Designing a minibinder for a flavodoxin-like protein

The binder covers a β-strand, a neighbouring helix and nearby loops on its target, a flavodoxin-like fold domain-containing protein from Bacillales. All structures here are models, and every gain, loss or lack of change is a computational estimate rather than a measurement.

Target sequence: MNMAKVLYITAHPHDETVSYSMATAKAFIESYKEANPSDEVVHIDLYKENIPHIDADVFAGWGKLQSGAGFDTLSAEEQAKVARLNELSDQFVSADKYVFVSPLWNFSFPPVLKAYIDSVAVAGKTFKYTEQGPVGLLTDKKKLSHPSTWRILL

Starting binder, 67 residues: QIFVFPLVAFRLEVLLPGGLLNIEISGNIVIIAFEEPDGDPKPNYTEEEAKELKELVKKVTEEFSKQ

This is the structural model for those sequences.
């Protein structure tokens, strides 16, 4: 019953044959699966997935829902984007462990990784505001022996 | 930042042709990134580099399995 769910999140358009980060990640994921054969590893390839940007459609859809409108009253684009964002955040919350694989282009990670982070950074779901600032909600499911700080690669 | 990750448990670096491979492990999160101004180039390892990476992968696997 100690089955973990791992999200293997890759932010590279190419594979292990042309990328050090992807080659290292492949070796690591294979090693992890051998050591943990009952764990589930779900690959989220950000260059193959539909990762909506938070845009005007998303703001409009969220605004309507916050005002009490039913989901079915949103436009088709608003419905598609809002539903997809909810799928991504639900998937993130459902997992136990996370592996991020990324190049650093122009001293930062690719834009699609930021879009993914935006989709899973949901107030009341993955974090909440406190008087001491934002606090991650998913850290309550882990060992809490030390304070935590989120750091996104530059 | 809108997330708070656990503090990095350890950071492992390998100097490779064309840049620096980083592996960070922080609680239940692993980040594998290649620090290179010109991207993330095609792998080209010496035997020594391949051995070092194999040992590094083993260490990260052991630590991440505990999480």
């Amino acid at each position: 019953m100690n089955m973990a769910k791992v999200l293997y999140i890759t932010a590279h358009p190419h594979d292990e044959t042309v990328s050090y980060s992807m080659a290292t990640a492949k070796a690591f994921i294979e090693s992890y699966k051998e050591a943990n054969p009952s764990d589930e590893v779900v690959h989220i390839d950000l260059y193959k997935e539909n990762i909506p940007h938070i845009d005007a459609d998303v703001f409009a859809g969220w605004g309507k829902l916050q005002s009490g409108a039913g989901f079915d009253t949103l436009s088709a684009e608003e419905q598609a984007k809002v539903a997809r964002l909810n799928e991504l955040s639900d998937q993130f919350v459902s997992a136990d462990k996370y592996v991020f694989v990324s190049p650093l282009w122009n001293f930062s990670f690719p834009p699609v990784l930021k879009a993914y982070i935006d989709s899973v950074a949901v107030a009341g779901k993955t974090f909440k505001y406190t008087e001491q600032g934002p606090v991650g909600l998913l850290t309550d499911k882990k060992k809490l022996s030390h304070p935590s700080t989120w750091r996104i690669l530059l | 930042q809108i997330f708070v990750f656990p503090l990095v448990a350890f950071r492992l670096e390998v100097l490779l042709p064309g840049g620096l491979l980083n592996i960070e492990i922080s609680g239940n999160i692993v980040i594998i990134a290649f620090e290179e101004p010109d991207g993330d180039p095609k792998p080209n390892y010496t035997e020594e580099e391949a051995k070092e990476l194999k040992e590094l992968v083993k260490k990260v696997t052991e630590e991440f399995s505990k999480q």

At the start, the binder's third strand pairs with target Y98 to L104, the following loop lies against target V18 to S21, and its helix rests on target F28 and its neighbours. Each candidate makes replacements in the parent, the best design so far, and is compared with it.

1. Q: What does P6L/D40P do? A: It is predicted to be very harmful. Binder D40 hydrogen-bonds to target S19, S21 and the Y20 backbone, whereas proline only grazes target H14 and V18. L6 gives up a faint contact. Losing the polar network is the likelier cause.

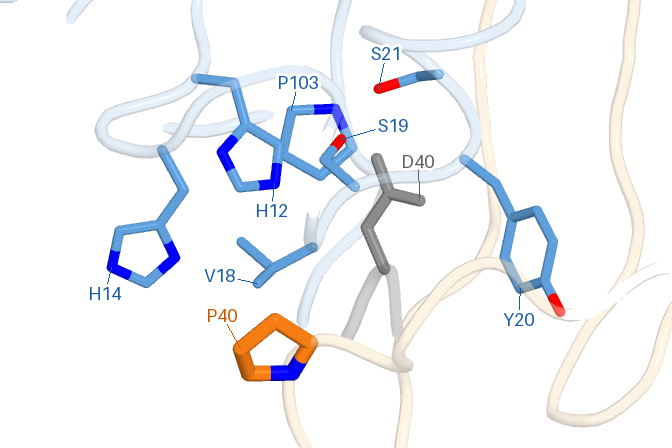
D40P near target H12, S19, Y20 and S21, with the old side chain gray, the new one orange and target residues blue. Here and below, any dashes link polar atoms that lie close in one sampled model; the description keeps to bonds found in a majority of the models.

2. Q: How does F5S/S65W fare? A: The calculation strongly disfavors it. Serine loses the packing of binder F5 on target W150. W65 trades a hydrogen bond to target N36 for contact with target F28, Y32 and K97. The pose shifts and binder V60 and F64 leave target F28, suggesting that tryptophan crowds the helix.

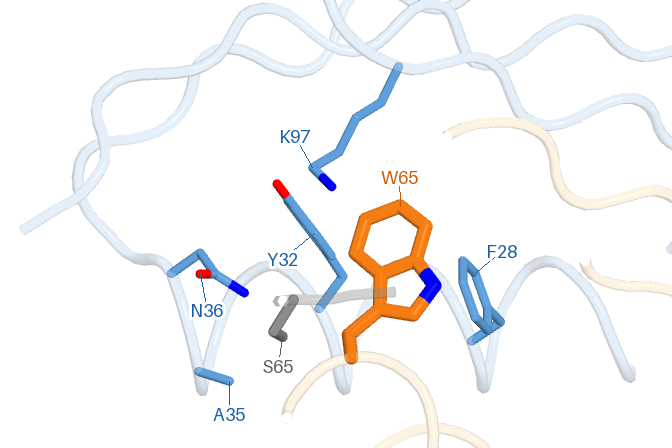
S65W with target F28, Y32, N36 and K97.

3. Q: What about I31V/E35N/P43V? A: This candidate is predicted to bind better and becomes the parent. Binder P43 rests on target V18 to Y20. Valine extends that contact to target T17 and A23 and forms a backbone hydrogen bond with T17, plausibly using the amide hydrogen that proline lacks. V31 and N35 touch the target only lightly. Binder E36 gains a hydrogen bond to target H12, and binder R11 no longer sits near the like-charged target R151. No single replacement can take the credit.

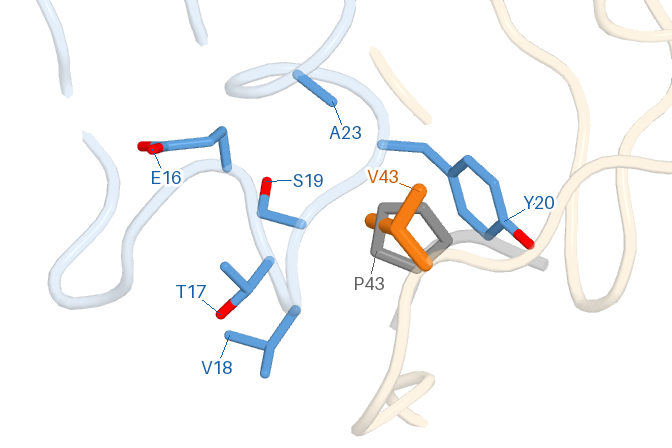
P43V with target T17, V18, S19, Y20 and A23.

4. Q: What follows from F34I/Y45F? A: Binding is predicted to be worse. I34 keeps the contacts of F34 with target Y20 and S21, and F45 stays on target Y20 while adding A23. Binder I32 loses target S21, but the contacts explain little.

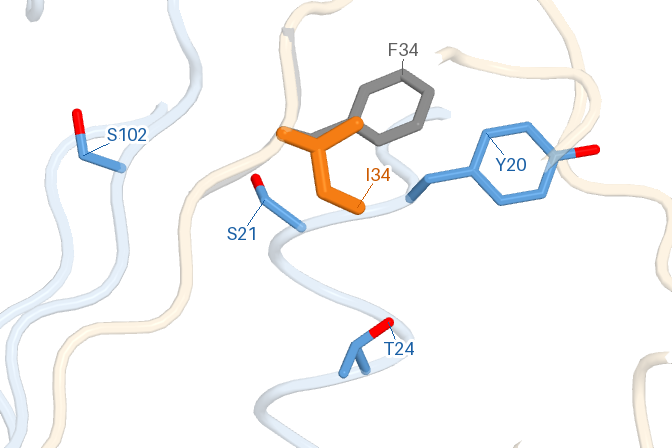
F34I with target Y20, S21, T24 and S102.

5. Q: How does V57I/S65E compare? A: It is predicted to bind much worse. Both new side chains keep the old partners, target A27 and F28 for I57 and target N36 for E65. However, binder V30 loses target F28 and binder T61 loses its packing on target S31, so the extra bulk may unsettle the fit.

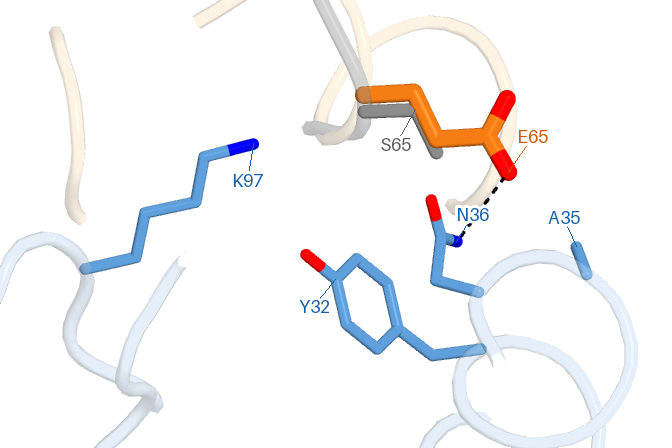
S65E with target Y32, A35, N36 and K97.

6. Q: What is the effect of E24L/F34L? A: The pair is predicted to be harmful. L24 finds target I152 where glutamate had no steady partner, while L34 holds target Y20 but loses S21. Both aliphatic replacements of binder F34 have now fared worse, hinting that a ring suits this site.

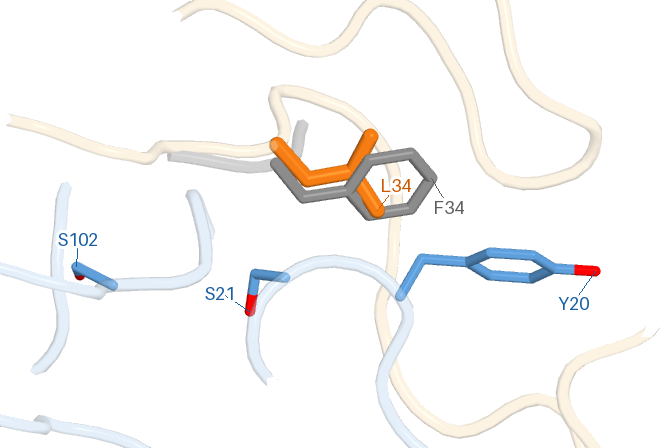
F34L with target Y20, S21 and S102.

7. Q: What happens with L21Y/F64Y? A: It is strongly disfavored by the calculation, which finds no reliable placement for the binder. In the parent, binder L21 touches target T24, and binder F64 nestles among target V6, F28, Y32, K97 and V99. A hydroxyl may be unwelcome in that largely nonpolar pocket, though Y21 could also be responsible.

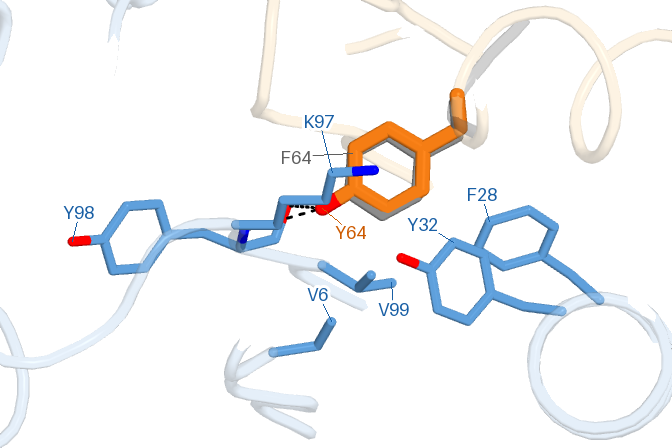
F64Y with target V6, F28, Y32, K97 and V99.

8. Q: And N35Y/E36F? A: The prediction is for worse binding. Y35 improves on asparagine's slight contact, packing against target L104 and F107. F36, however, loses glutamate's hydrogen bond to target H12, its contact with P103 and its backbone pairing with L104. The new packing apparently cannot repay those losses.

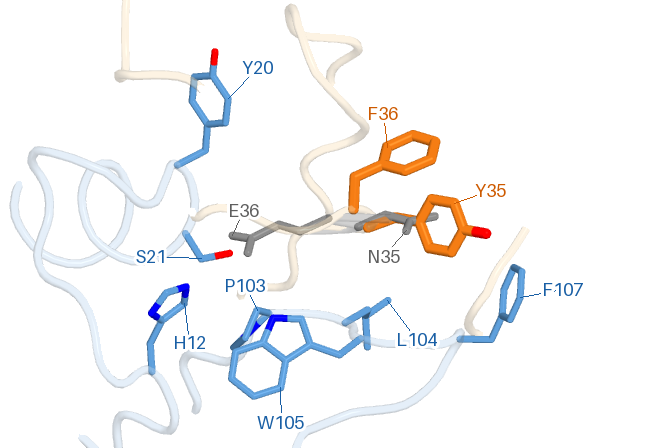
E36F and N35Y with target H12, P103, L104 and F107.

9. Q: Where does L7N/T61I lead? A: It is predicted to be very harmful. Binder position 7 has no lasting target contact either way. I61 gives up threonine's hydrogen bond to target S31 and spreads onto target F28 and Y32. The pose moves, perhaps because isoleucine needs more room.

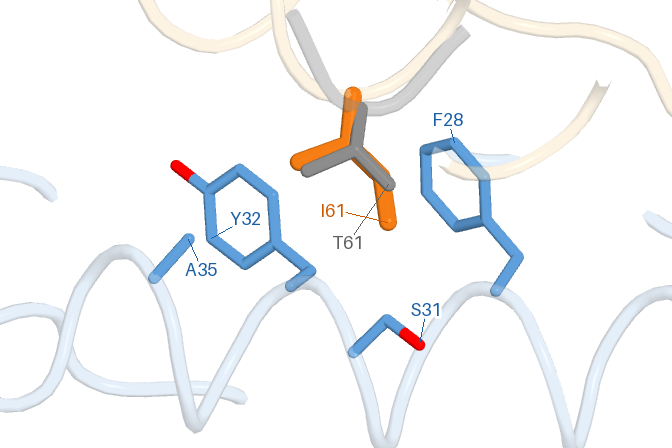
T61I with target F28, S31, Y32 and A35.

10. Q: What does F34Y/F64E bring? A: Predicted binding is far worse, and the binder cannot be placed with confidence. The parent has F34 on target Y20 and S21, and F64 in the pocket by target F28. Burying a charge there would be costly, making E64 the stronger suspect.

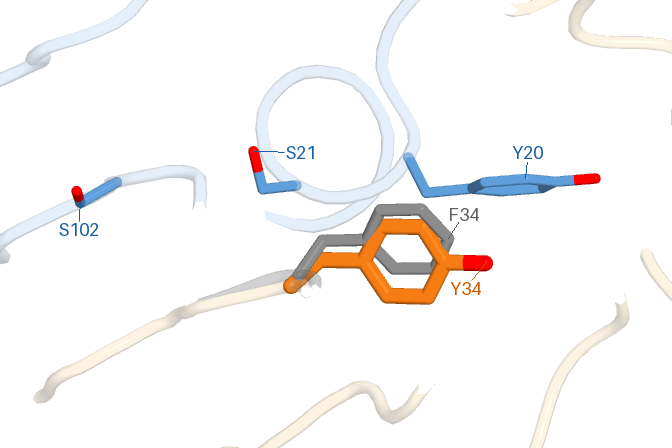
F34Y with target Y20, S21 and S102.

11. Q: How does A33Y/Y45F do? A: The calculation favors it, and it becomes the parent. Binder A33 only brushes target L104, whereas tyrosine is large enough to pack against it. F45 keeps the contact with target Y20. Since Y45F also appears in the disfavored candidate 4, Y33 is the more plausible source of the gain, though neither is tested alone.

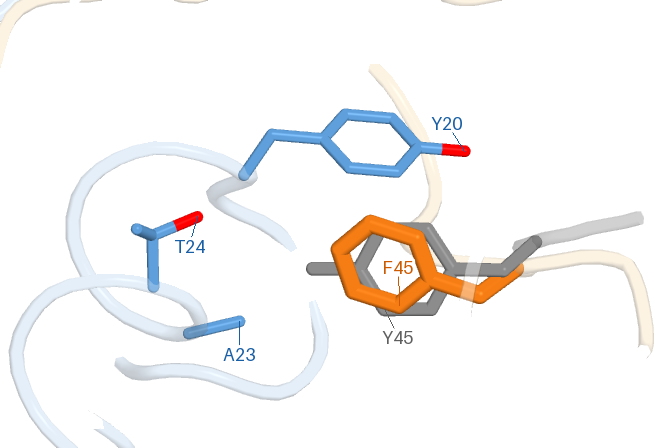
Y45F with target Y20, A23 and T24.

12. Q: What comes of F34L/V57Y/T61M? A: The calculation strongly disfavors the set and yields no dependable pose. It removes a ring from target Y20 and enlarges the binder residues facing target A27, F28 and S31. Crowding under the binder helix is a possible cause.

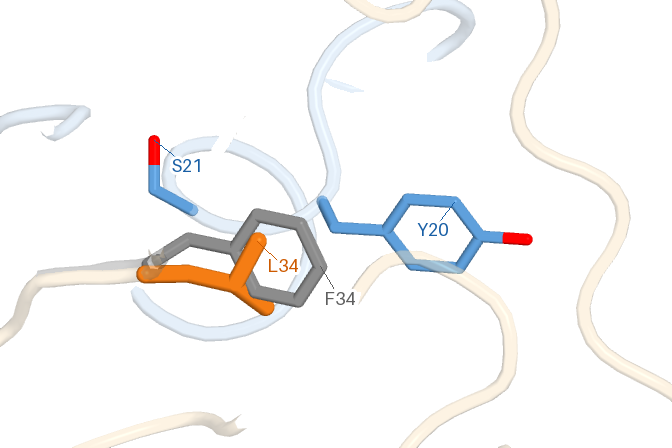
F34L with target Y20 and S21.

13. Q: What about V4F/N44T? A: It is predicted to be harmless, with no clear gain, so the parent stays. Neither valine nor phenylalanine at binder position 4 holds a target contact. T44 keeps the hydrogen bond to target Y20, which uses the binder's backbone and so probably depends little on the side chain.

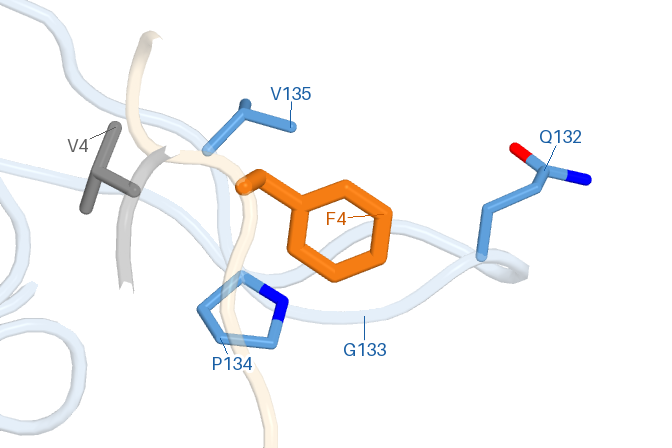
V4F with target Q132, G133, P134 and V135, the old binder laid onto the new pose.

14. Q: How does P17S/V43A turn out? A: It is predicted to bind worse. Binder position 17 only skims target Y20 before and after. A43 loses valine's packing on target T17, V18 and A23, and its backbone bond moves from T17 to V18. Alanine seems too small to cover this loop.

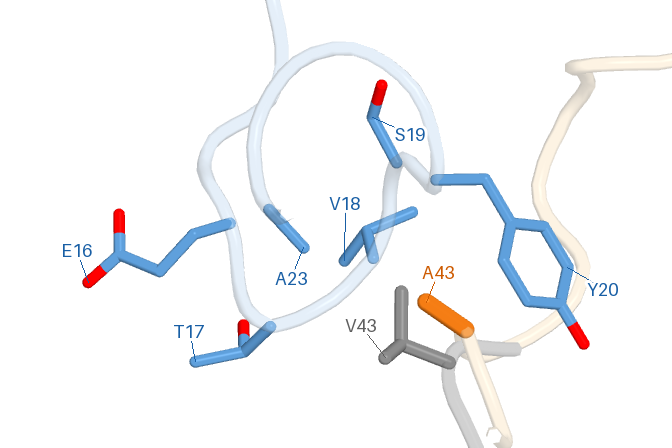
V43A with target T17, V18, S19, Y20 and A23.

15. Q: What does F34Y/D38L do? A: It is predicted to be helpful and becomes the parent. Binder D38 has no steady partner, but leucine packs on target W105, a natural nonpolar match. Y34 stays on target Y20 and keeps backbone pairing with L104, though not S102. The credit cannot be divided, but tolerance of Y34 here points further to E64 as the trouble in candidate 10.

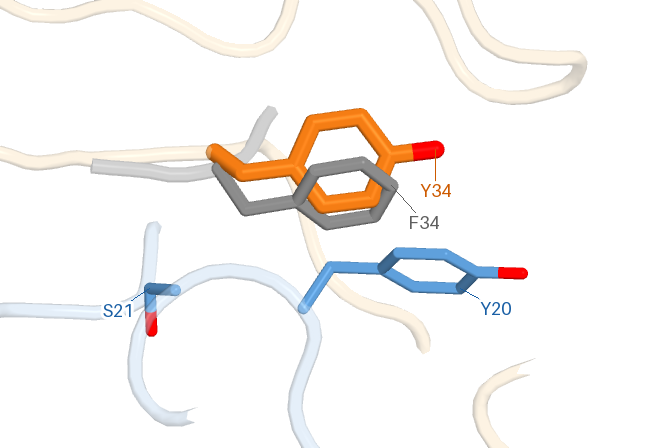
F34Y with target Y20 and S21.

16. Q: What results from A50K/V57I/T61V? A: The calculation is indifferent, and the parent stays. Binder position 50 remains off the target, and I57 keeps target A27 and F28. V61 exchanges the hydrogen bond to target S31 for packing on F28 and Y32. Size may therefore matter more than the hydroxyl at binder position 61. Tolerance of I57 also casts suspicion on E65 in candidate 5.

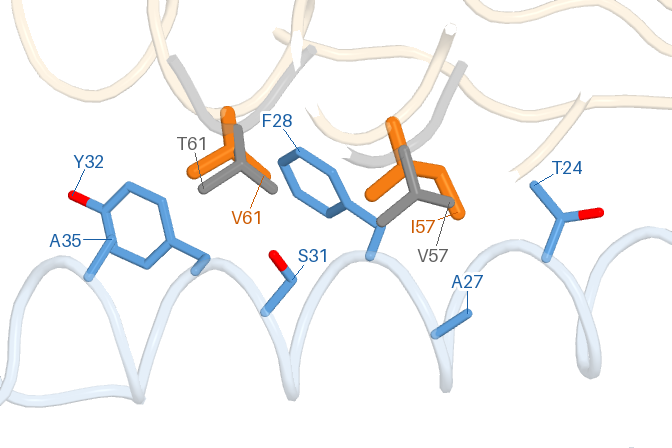
T61V and V57I with target A27, F28, S31 and Y32.

17. Q: How does G19I/Y34I/S65E fare? A: It is predicted to be harmful. Binder position 19 stays clear of the target. I34 keeps target Y20 and picks up S21 and S102, while E65 still bonds to target N36. These contacts do not explain the decline, but I34 and E65 each appear in earlier disfavored candidates.

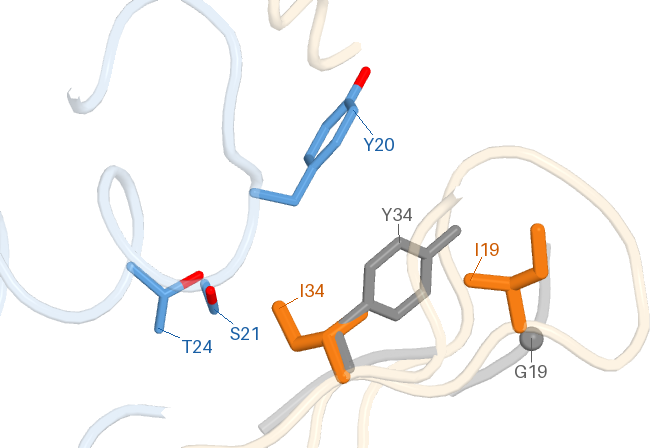
Y34I and G19I with target Y20, S21 and T24.

The best design overall is candidate 15, carrying I31V/A33Y/F34Y/E35N/D38L/P43V/Y45F. It is predicted to bind much better than the starting binder, with a confidently modelled interface.

Final binder: QIFVFPLVAFRLEVLLPGGLLNIEISGNIVVIYYNEPLGDPKVNFTEEEAKELKELVKKVTEEFSKQ

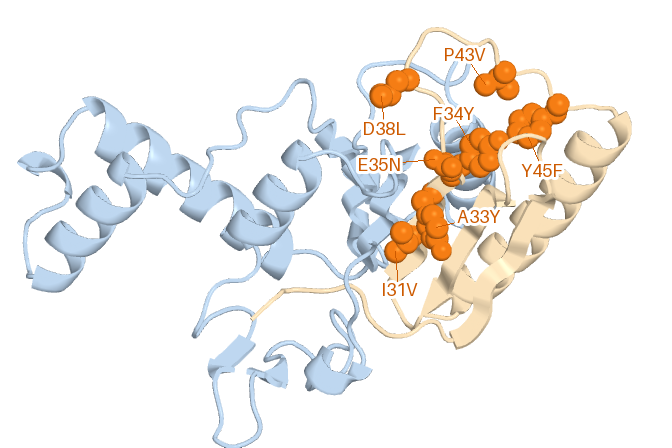
The final complex, with the target pale blue, the binder pale orange and side chains that differ from the start as orange spheres.

What does this target want from a binder? The predictions favor a strand, binder positions 28 to 36, paired with target Y98 to L104, with nonpolar V30 and I32 against target F28. They favor aromatic rings at binder positions 33 and 34, facing target L104 and Y20, and glutamate at 36, which finally hydrogen-bonds to target H12, S19 and S21. In the binder loop, they favor leucine at 38 on target W105, valine at 43 along target T17 to A23, and a ring at 45 on target Y20. On the binder helix, they favor valine or isoleucine at 57, threonine or valine at 61, phenylalanine at 64 and serine at 65.

The calculations argue against a hydroxyl or charge at binder position 64, larger side chains at 61 and 65, aliphatic ones at 34, proline at 40, phenylalanine at 36 and alanine at 43. Every candidate combines replacements, so these preferences remain inferences.